Substitutions in a minibinder against a Mucilaginibacter AIG2-like protein

The target was a gamma-glutamylcyclotransferase AIG2-like domain-containing protein from Mucilaginibacter, possibly a single domain of it.

Target sequence: MNLRVTSDTSVVKKTPPHLLFVYGTLLQPGNEFADYLNQHCKFITRGKLKGILYDIGEYPGLILNDTTGYVFGNIYQIDKEDVLKELDIYEGVGPDEEQPNLYLRLSLPIETDSGSMQAWVYVYNRPIDRLPVIASGNYAEYLKFKA

Starting binder sequence: NKIREAVERAEKEFPELPFSPRERKMIQEMLEEVKEKVASGEETEEVYMILLRIAAKLRRRRQRRRQQQ

In silico complex, binder last:
């Protein structure tokens, strides 16, 4: 790609960015997809969402619930649709992925220190029978004690 | 090198997981594509994305194996 500093007058209008609430393995240092997220997305703020967090084994699962429990995570800004598409593949979301999809991607209001923010959330979409509950709602904290 | 390390990890883990013959062929072809591109010096975002997709498939099959235990 031949890039130069020019006075070219073309203006590219950006589409509105996507926001993504991340609560699981994408927050873990050293995870390859976590590195991808940090390279292509901008951290915005911390947030929380009402729900129950389960330990699936290799990854957590959030189940929506209107009780007093919270799942804690980070909100990232995604500027490119291709990045969101790759995250969907990683999370097993889409018609070409195994059915039922592992997660569903839903747009939900996330509570933050600055108020409510609408963000995409990967909500677990498979059975949770007899799976451990992560009572704290904090996956990173839970992993410190899981061994 | 991050890409080469990821290829090594995938090649080590892949044979140990209970993939179907069709799935094995697909992942093998993805790995061969990555290896060819790395050998030609083409360590691009495209190559990295193929490796991430492989990693996701391995992770999900690892989880399924745990549930069958």
């Amino acid at each position: 790609m031949n890039l130069r500093v020019t006075s070219d007058t073309s203006v590219v209008k950006k589409t509105p960015p996507h926001l993504l609430f991340v609560y699981g393995t994408l927050l873990q240092p050293g995870n390859e997809f976590a590195d991808y997220l940090n390279q292509h997305c901008k951290f915005i703020t911390r947030g929380k969402l009402k729900g129950i967090l389960y330990d699936i084994g290799e990854y957590p699962g959030l189940i929506l619930n209107d009780t007093t429990g919270y799942v804690f995570g980070n909100i990232y800004q995604i500027d490119k649709e291709d990045v969101l598409k790759e995250l969907d593949i990683y999370e097993g979301v889409g018609p070409d992925e195994e059915q039922p999809n592992l997660y569903l991607r839903l747009s939900l209001p996330i509570e933050t220190d600055s108020g409510s923010m609408q963000a995409w959330v990967y909500v677990y979409n498979r059975p949770i029978d007899r799976l451990p509950v992560i009572a704290s709602g904090n996956y990173a904290e839970y992993l410190k004690f899981k061994a | 090198n991050k890409i080469r390390e990821a290829v090594e990890r995938a090649e080590k883990e892949f044979p140990e997981l209970p993939f179907s013959p069709r799935e094995r062929k697909m992942i093998q072809e993805m790995l061969e594509e990555v290896k060819e591109k790395v050998a030609s010096g083409e360590e691009t975002e495209e190559v990295y994305m193929i490796l991430l997709r492989i990693a996701a498939k391995l992770r999900r099959r690892r989880q399924r194996r745990r549930q069958q235990q």

Every structure and binding outcome described here was computed, and none was measured.

Candidate 1. L52N and R53T changed neighbouring residues in the binder's third helix. L52 had rested against target E32, F33 and Y36, while R53 formed a salt bridge with target E86 and lay against I89. With both in place, predicted binding fell sharply relative to the parent, here the starting design. No reliable bound arrangement emerged. Losing a leucine beside aromatic rings and losing a charge pair could each have been costly, but their effects were not separated.

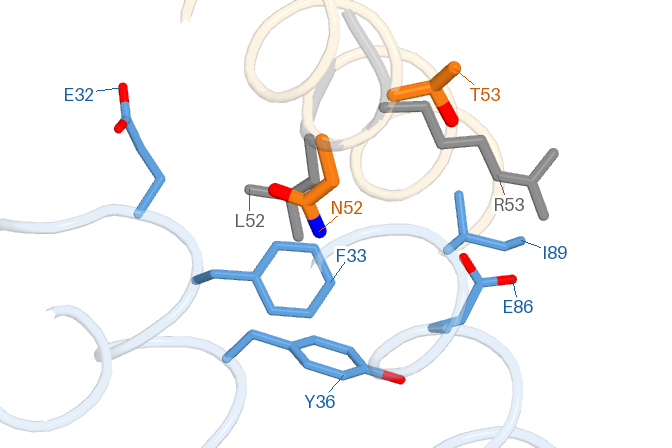
L52N and R53T overlaid on the parent's pose near target E32, F33, Y36, E86 and I89, with old side chains gray, new ones orange and target residues blue. The close-ups each come from a single predicted structure, whose polar contacts are dashed; a bond that most other predictions lack is treated as absent in the text.

Candidate 2. Y48I and Q63W were also in the third helix. Y48 had hydrogen-bonded to the backbone of target E32 and leaned on Y36. Q63 had hydrogen-bonded to the backbone of target I56 and E58, touching both and Y59. The pair was flagged as probably far looser than the parent, and its position on the target was uncertain. Isoleucine lacks tyrosine's hydroxyl, and bulky tryptophan cannot reproduce glutamine's amide bonding, so either might have been responsible.

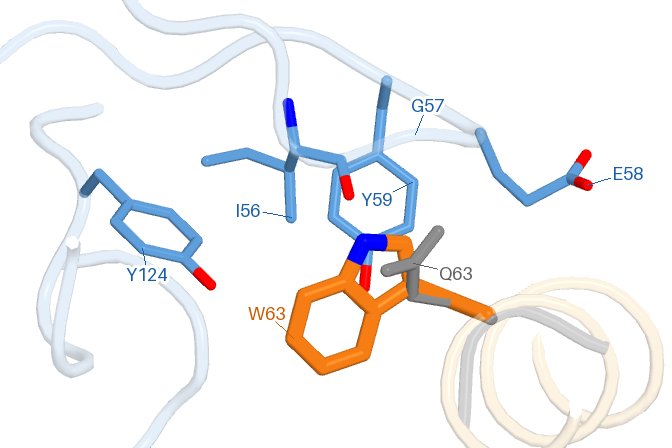
Q63W overlaid on the parent's pose beside target I56, G57, E58, Y59 and Y124.

Candidate 3. E45M and R62H lay far apart along the third helix. E45 had hydrogen-bonded to target H40, and R62 had lain against target E58 in a salt bridge. Predicted binding with these substitutions worsened, and the complex could not be modelled with confidence. Methionine is a poor hydrogen-bond partner and histidine is short and mostly uncharged, so both polar links were plausibly weakened.

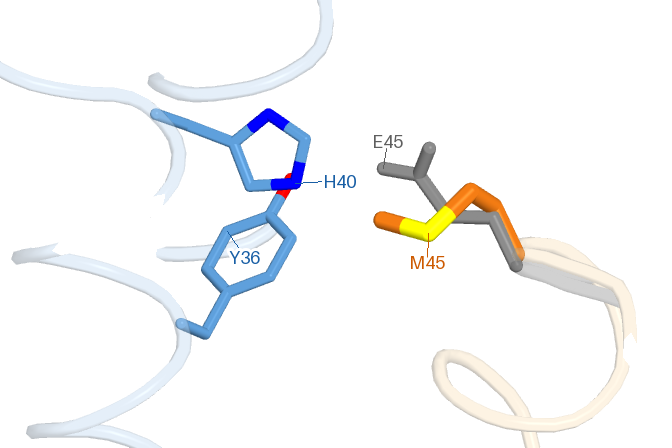
E45M overlaid on the parent's pose near target Y36 and H40.

Candidate 4. E23Q removed a negative charge from the binder's second helix, at a residue with no consistent target contact. For this variant, predicted binding deteriorated, and the starting design remained the parent. No dependable pose was obtained, and the contacts offered no explanation.

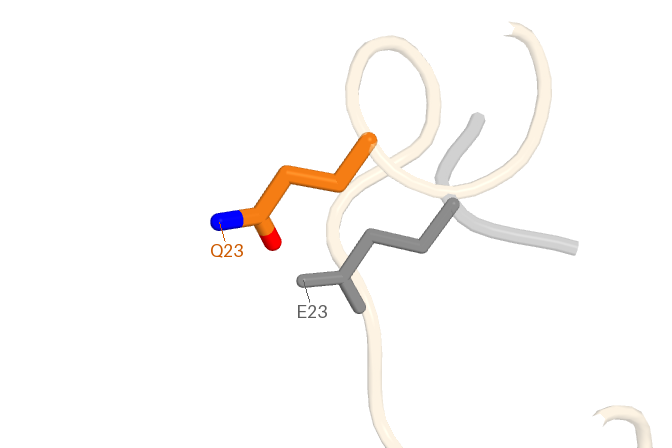
E23Q, with no target residue near enough to be drawn.

Candidate 5. R59T shortened a third-helix arginine that had hydrogen-bonded to target T25 and Y90 and lain against Y59 and Y90. It yielded a binder predicted to grip the target less firmly than the parent. The bound geometry was left uncertain. Threonine probably could not span the distance to these partners, and its branched side chain is also less suited to a helix.

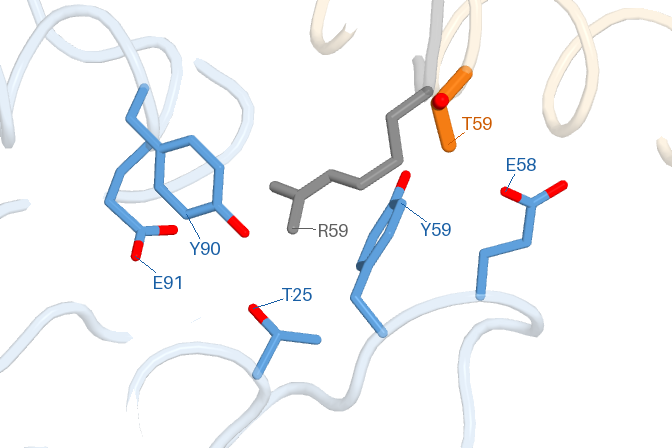
R59T with target T25, E58, Y59, Y90 and E91.

Candidate 6. R60Y replaced the next arginine, which had hydrogen-bonded to the backbone of target Y90, paired with E97 and touched L102. With tyrosine in place, predicted binding fell. No trustworthy complex was modelled. The loss of arginine's polar links may have mattered in this parent, or the rigid ring may have fitted poorly.

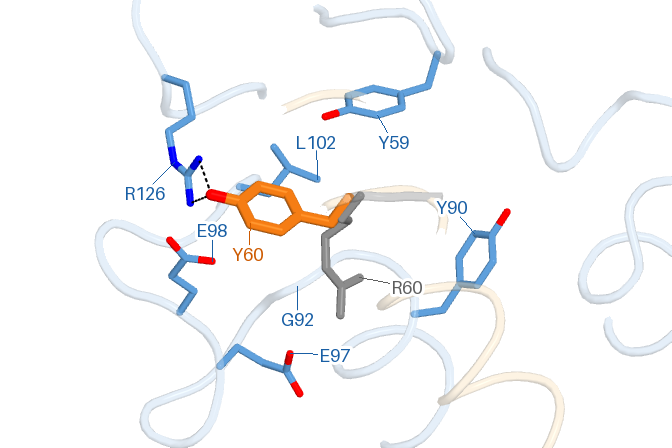
R60Y with target Y59, Y90, G92, E97, E98, L102 and R126.

Candidate 7. K57R and Q67L were both in the third helix. K57 had made no lasting target contact, and Q67 had only grazed target I56. The pair was flagged as probably far tighter than the parent, and it became the new parent. R57 formed a salt bridge with target E97, while L67 lightly brushed I56, Y124 and L131. Binder R60, Q63 and R64 gained packing against target G92, G57 and E98, respectively, while binder L52, Q63 and R66 lost it against Y36, E58 and G57. Arginine's broad charged group may have engaged the acidic loop better than lysine, and leucine may have suited its nonpolar surroundings, but neither was tested alone.

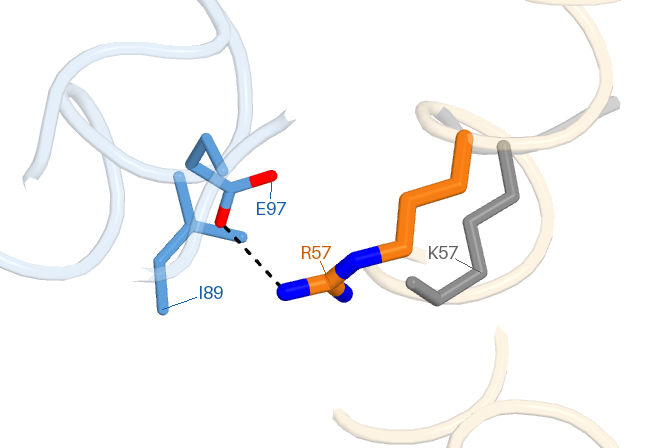
K57R with target I89 and E97.

Candidate 8. R60I placed a branched hydrocarbon at position 60. In this parent, the arginine had hydrogen-bonded to the backbone of target I89 and Y90, touched G92 and L102, and paired with E97. Predicted binding with R60I worsened greatly, and it was not adopted. I60 retained only the contact with L102. Binder R62 lost its salt bridge to target E58, binder R59 stopped packing against E58 as R66 began to, and binder M49 left target F33. In this background, nonpolar contact apparently did not make up for the lost polar links.

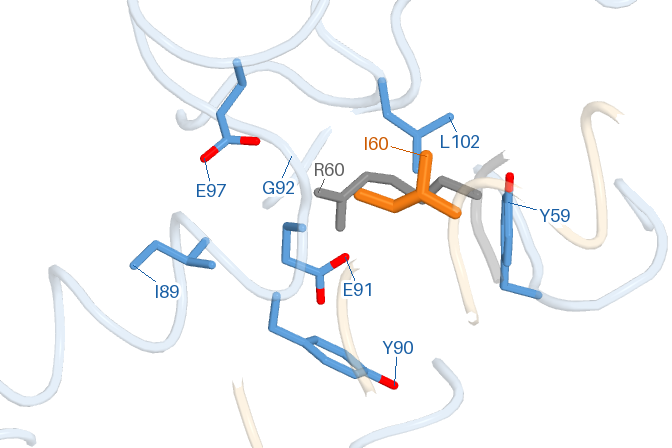
R60I with target Y59, I89, Y90, E91, G92, E97 and L102.

Candidate 9. R62K kept the positive charge of a residue that had formed a salt bridge with target E58. For the R62K variant, predicted binding deteriorated sharply. K62 found no stable partner, although binder Q63 gained packing against E58. Charge alone seemed insufficient, and the pairing probably depended on arginine's extra reach and forked hydrogen-bonding group.

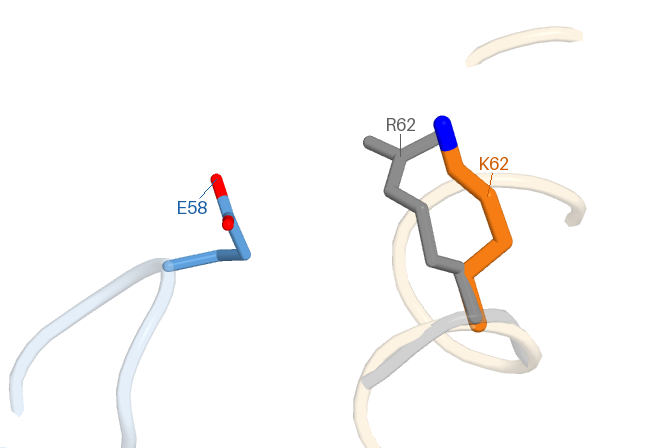
R62K with target E58.

Candidate 10. R59M replaced the arginine that, in this parent, lay against target E58, Y59 and Y90 and hydrogen-bonded to Y90. It yielded a binder expected to grip the target much less firmly. M59 packed against the same residues but made no hydrogen bond, and binder M49 lost contact with target F33. Taken with R59T, this suggested that the position needed a polar, positive tip as well as length.

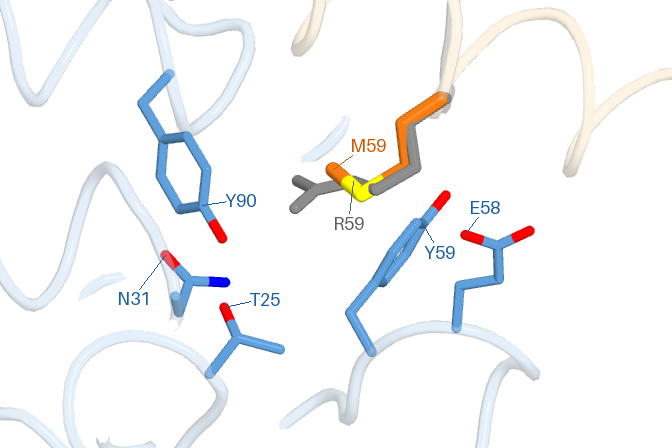
R59M with target T25, N31, E58, Y59 and Y90.

Candidate 11. R64M neutralized a third-helix arginine that had packed against target E98 in a salt bridge, while sitting near the like charge of target R126. With R64M in place, predicted binding fell steeply. M64 only skimmed target Y59 and R126. The attraction to E98 was probably worth more than any relief from repulsion.

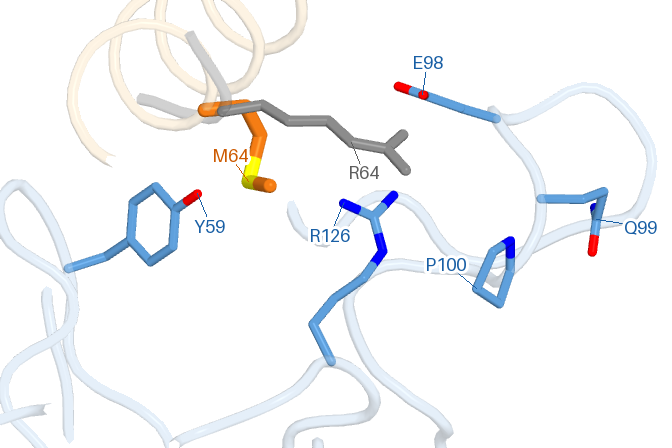
R64M with target Y59, E98, Q99, P100 and R126.

Candidate 12. E23Q was tried again, now alongside R57 and L67. In this parent, E23 sat close to the like charge of target E98. The variant was flagged as probably tighter than the parent and was carried forward. Q23 hydrogen-bonded to the backbone of target D96, binder R61 gained packing against E98, and binder R64 bonded to the backbone of Q99. The amide likely removed a repulsion while supplying a hydrogen-bond donor. E23 had shown no such close approach in the starting design, which may explain why candidate 4 saw no benefit.

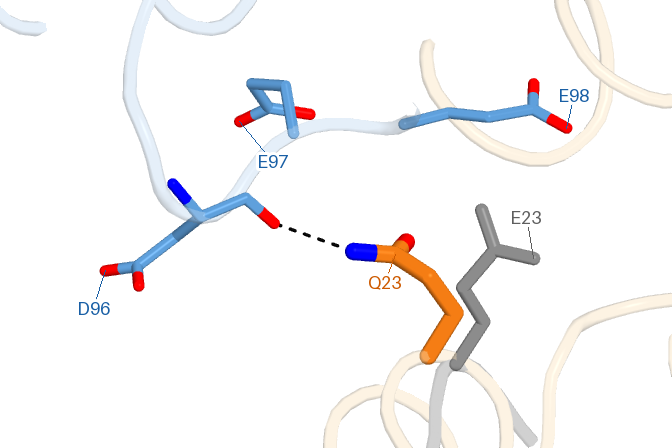
E23Q with target D96, E97 and E98.

Candidate 13. M49L exchanged one nonpolar side chain for another in the third helix, where methionine had touched target F33, Y36 and E86. Predicted binding with M49L held about level, and the parent was kept. L49 still met Y36 and E86 but not F33, and binder R61 lost its packing against target E98. Leucine appeared to cover enough of the same surface.

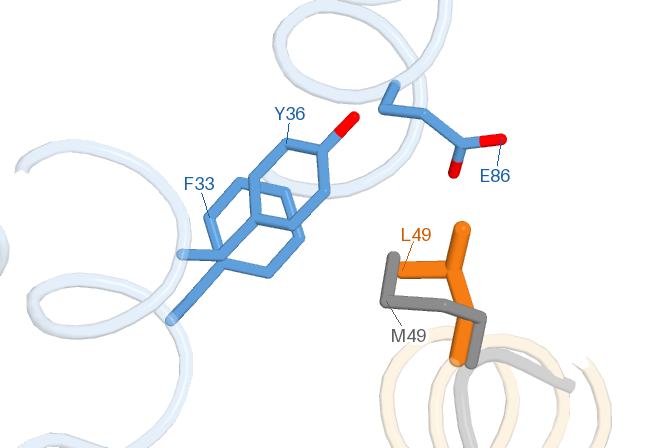
M49L with target F33, Y36 and E86.

Candidate 14. R60I was repeated in the parent that now carried Q23. R60 had still been bonded to the backbone of target I89 and Y90, in contact with G92 and L102, and paired with E97. For this variant, predicted binding improved, and it became the parent. I60 again touched only L102, while binder M49 and R61 lost packing against target F33 and E98, respectively. This time binder R62 kept its salt bridge to target E58. The sequence differed from candidate 8 only at position 23, so Q23 may have secured the acidic loop enough to make R60's polar links dispensable. The contacts did not explain why isoleucine was actually preferred.

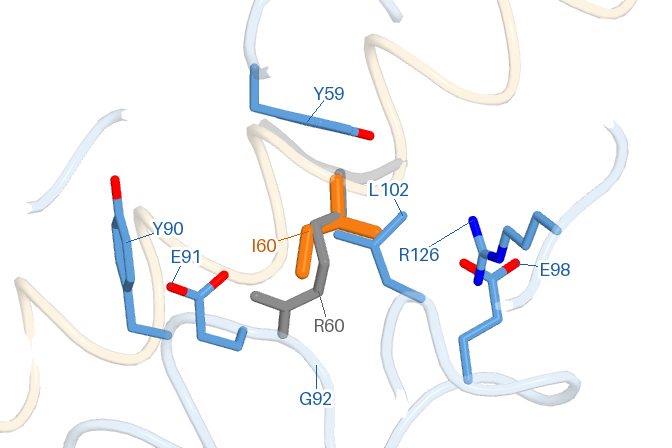
R60I with target Y59, Y90, E91, G92, E98, L102 and R126.

Candidate 15. R61Q and Q63R moved a positive charge along the third helix. R61 had formed a salt bridge with target E98. Q63 had hydrogen-bonded to the backbone of target I56 and E58 and nestled against I56, G57 and Y59. The pair yielded a binder predicted to grip the target far less firmly than the parent. Q61 made only glancing contact with E98, as did R63 with E58. Binder R62 and R64 also lost their salt bridges, while binder S20 gained hydrogen bonds to E98 and binder R59 packed against target Y59. The damage seemed to spread across both target loops, and could not be assigned to one substitution.

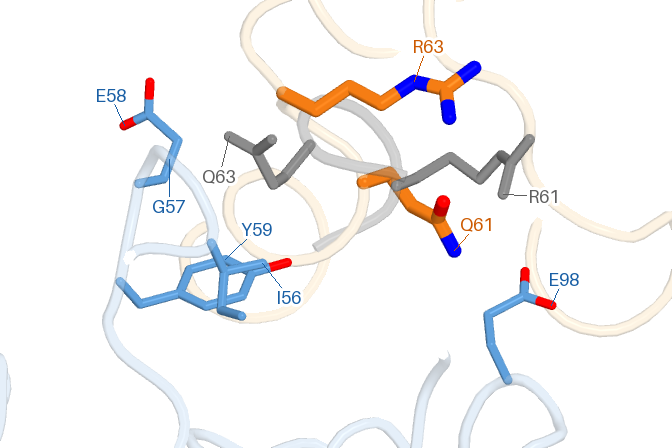
Q63R and R61Q with target I56, G57, E58, Y59 and E98.

Candidate 16. R22E reversed the charge of a second-helix residue that had formed a salt bridge with target D96. With R22E in place, predicted binding fell sharply. E22 had no persistent target contact, and binder R64 lost its bond to the backbone of target Q99, although binder R59 gained packing against target Y59. A carboxylate was probably repelled by the target's run of D96, E97 and E98.

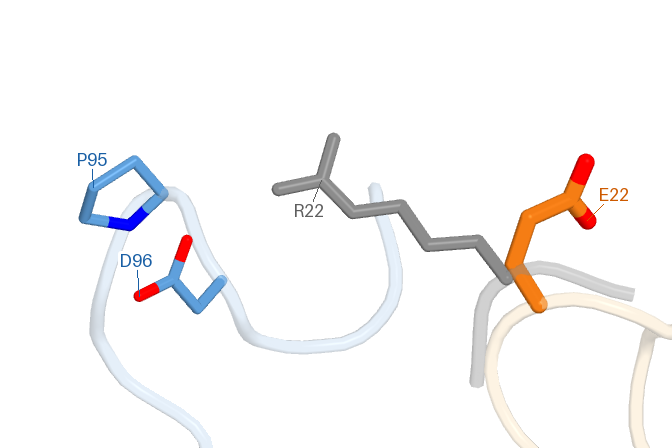
R22E with target P95 and D96.

Candidate 17. Q23N shortened by one carbon the amide side chain that had bonded to the backbone of target D96. It was flagged as probably far looser than the parent. N23 instead touched and hydrogen-bonded to target E98, which also bonded to binder S20, and binder R22 packed against D96. Binder R61 lost its salt bridge to E98, and binder R64 and R59 lost packing against target E98 and Y90, respectively. The shorter amide may have drawn E98 away from more useful partners.

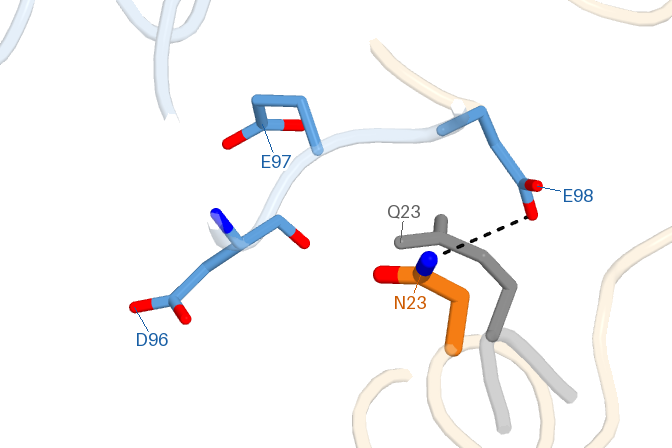
Q23N with target D96, E97 and E98.

The best design overall was candidate 14, carrying E23Q, K57R, R60I and Q67L. It was predicted to bind far better than the starting design, with a confidently modelled interface.

Final binder sequence: NKIREAVERAEKEFPELPFSPRQRKMIQEMLEEVKEKVASGEETEEVYMILLRIAARLRIRRQRRRLQQ

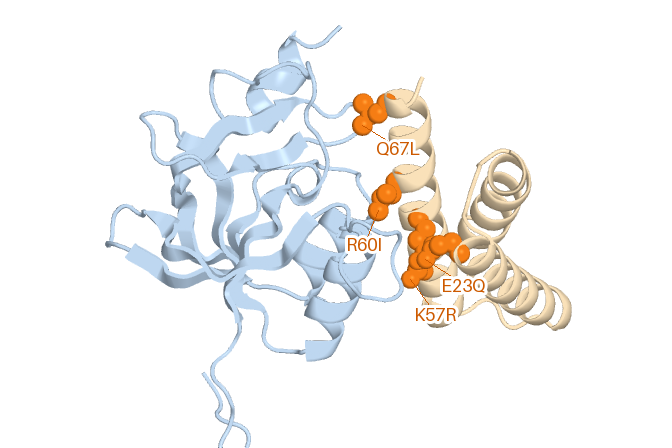
The final complex, with the target pale blue, the binder pale orange and side chains that differ from the start shown as orange spheres.

The predictions favored a binder that met the target's acidic residues with arginines: R22 for target D96, R53 for E86, R57 for E97, R61 and R64 for E98, and R59, R62 and R66 for E58. R59 also hydrogen-bonded to target Y90. Single substitutions supported arginine at 22, 59, 62 and 64, while the evidence at 53, 57 and 61 came from paired changes, and 66 was untested. Glutamine suited binder positions 23 and 63, where it bonded to the backbone of target loops, though 63 was never changed alone. Nonpolar contact came from methionine or leucine at binder 49 against target Y36, binder L52 against F33, A56 against Y90, and I60 against L102.

The predictions disfavored acidic side chains facing the target's D96 to E98 loop, asparagine at binder 23, threonine at 59, methionine at 59 or 64, and even lysine at 62. Some preferences depended on the rest of the binder: Q23 was favored only once R57 and L67 were present, and I60 only once Q23 had joined them.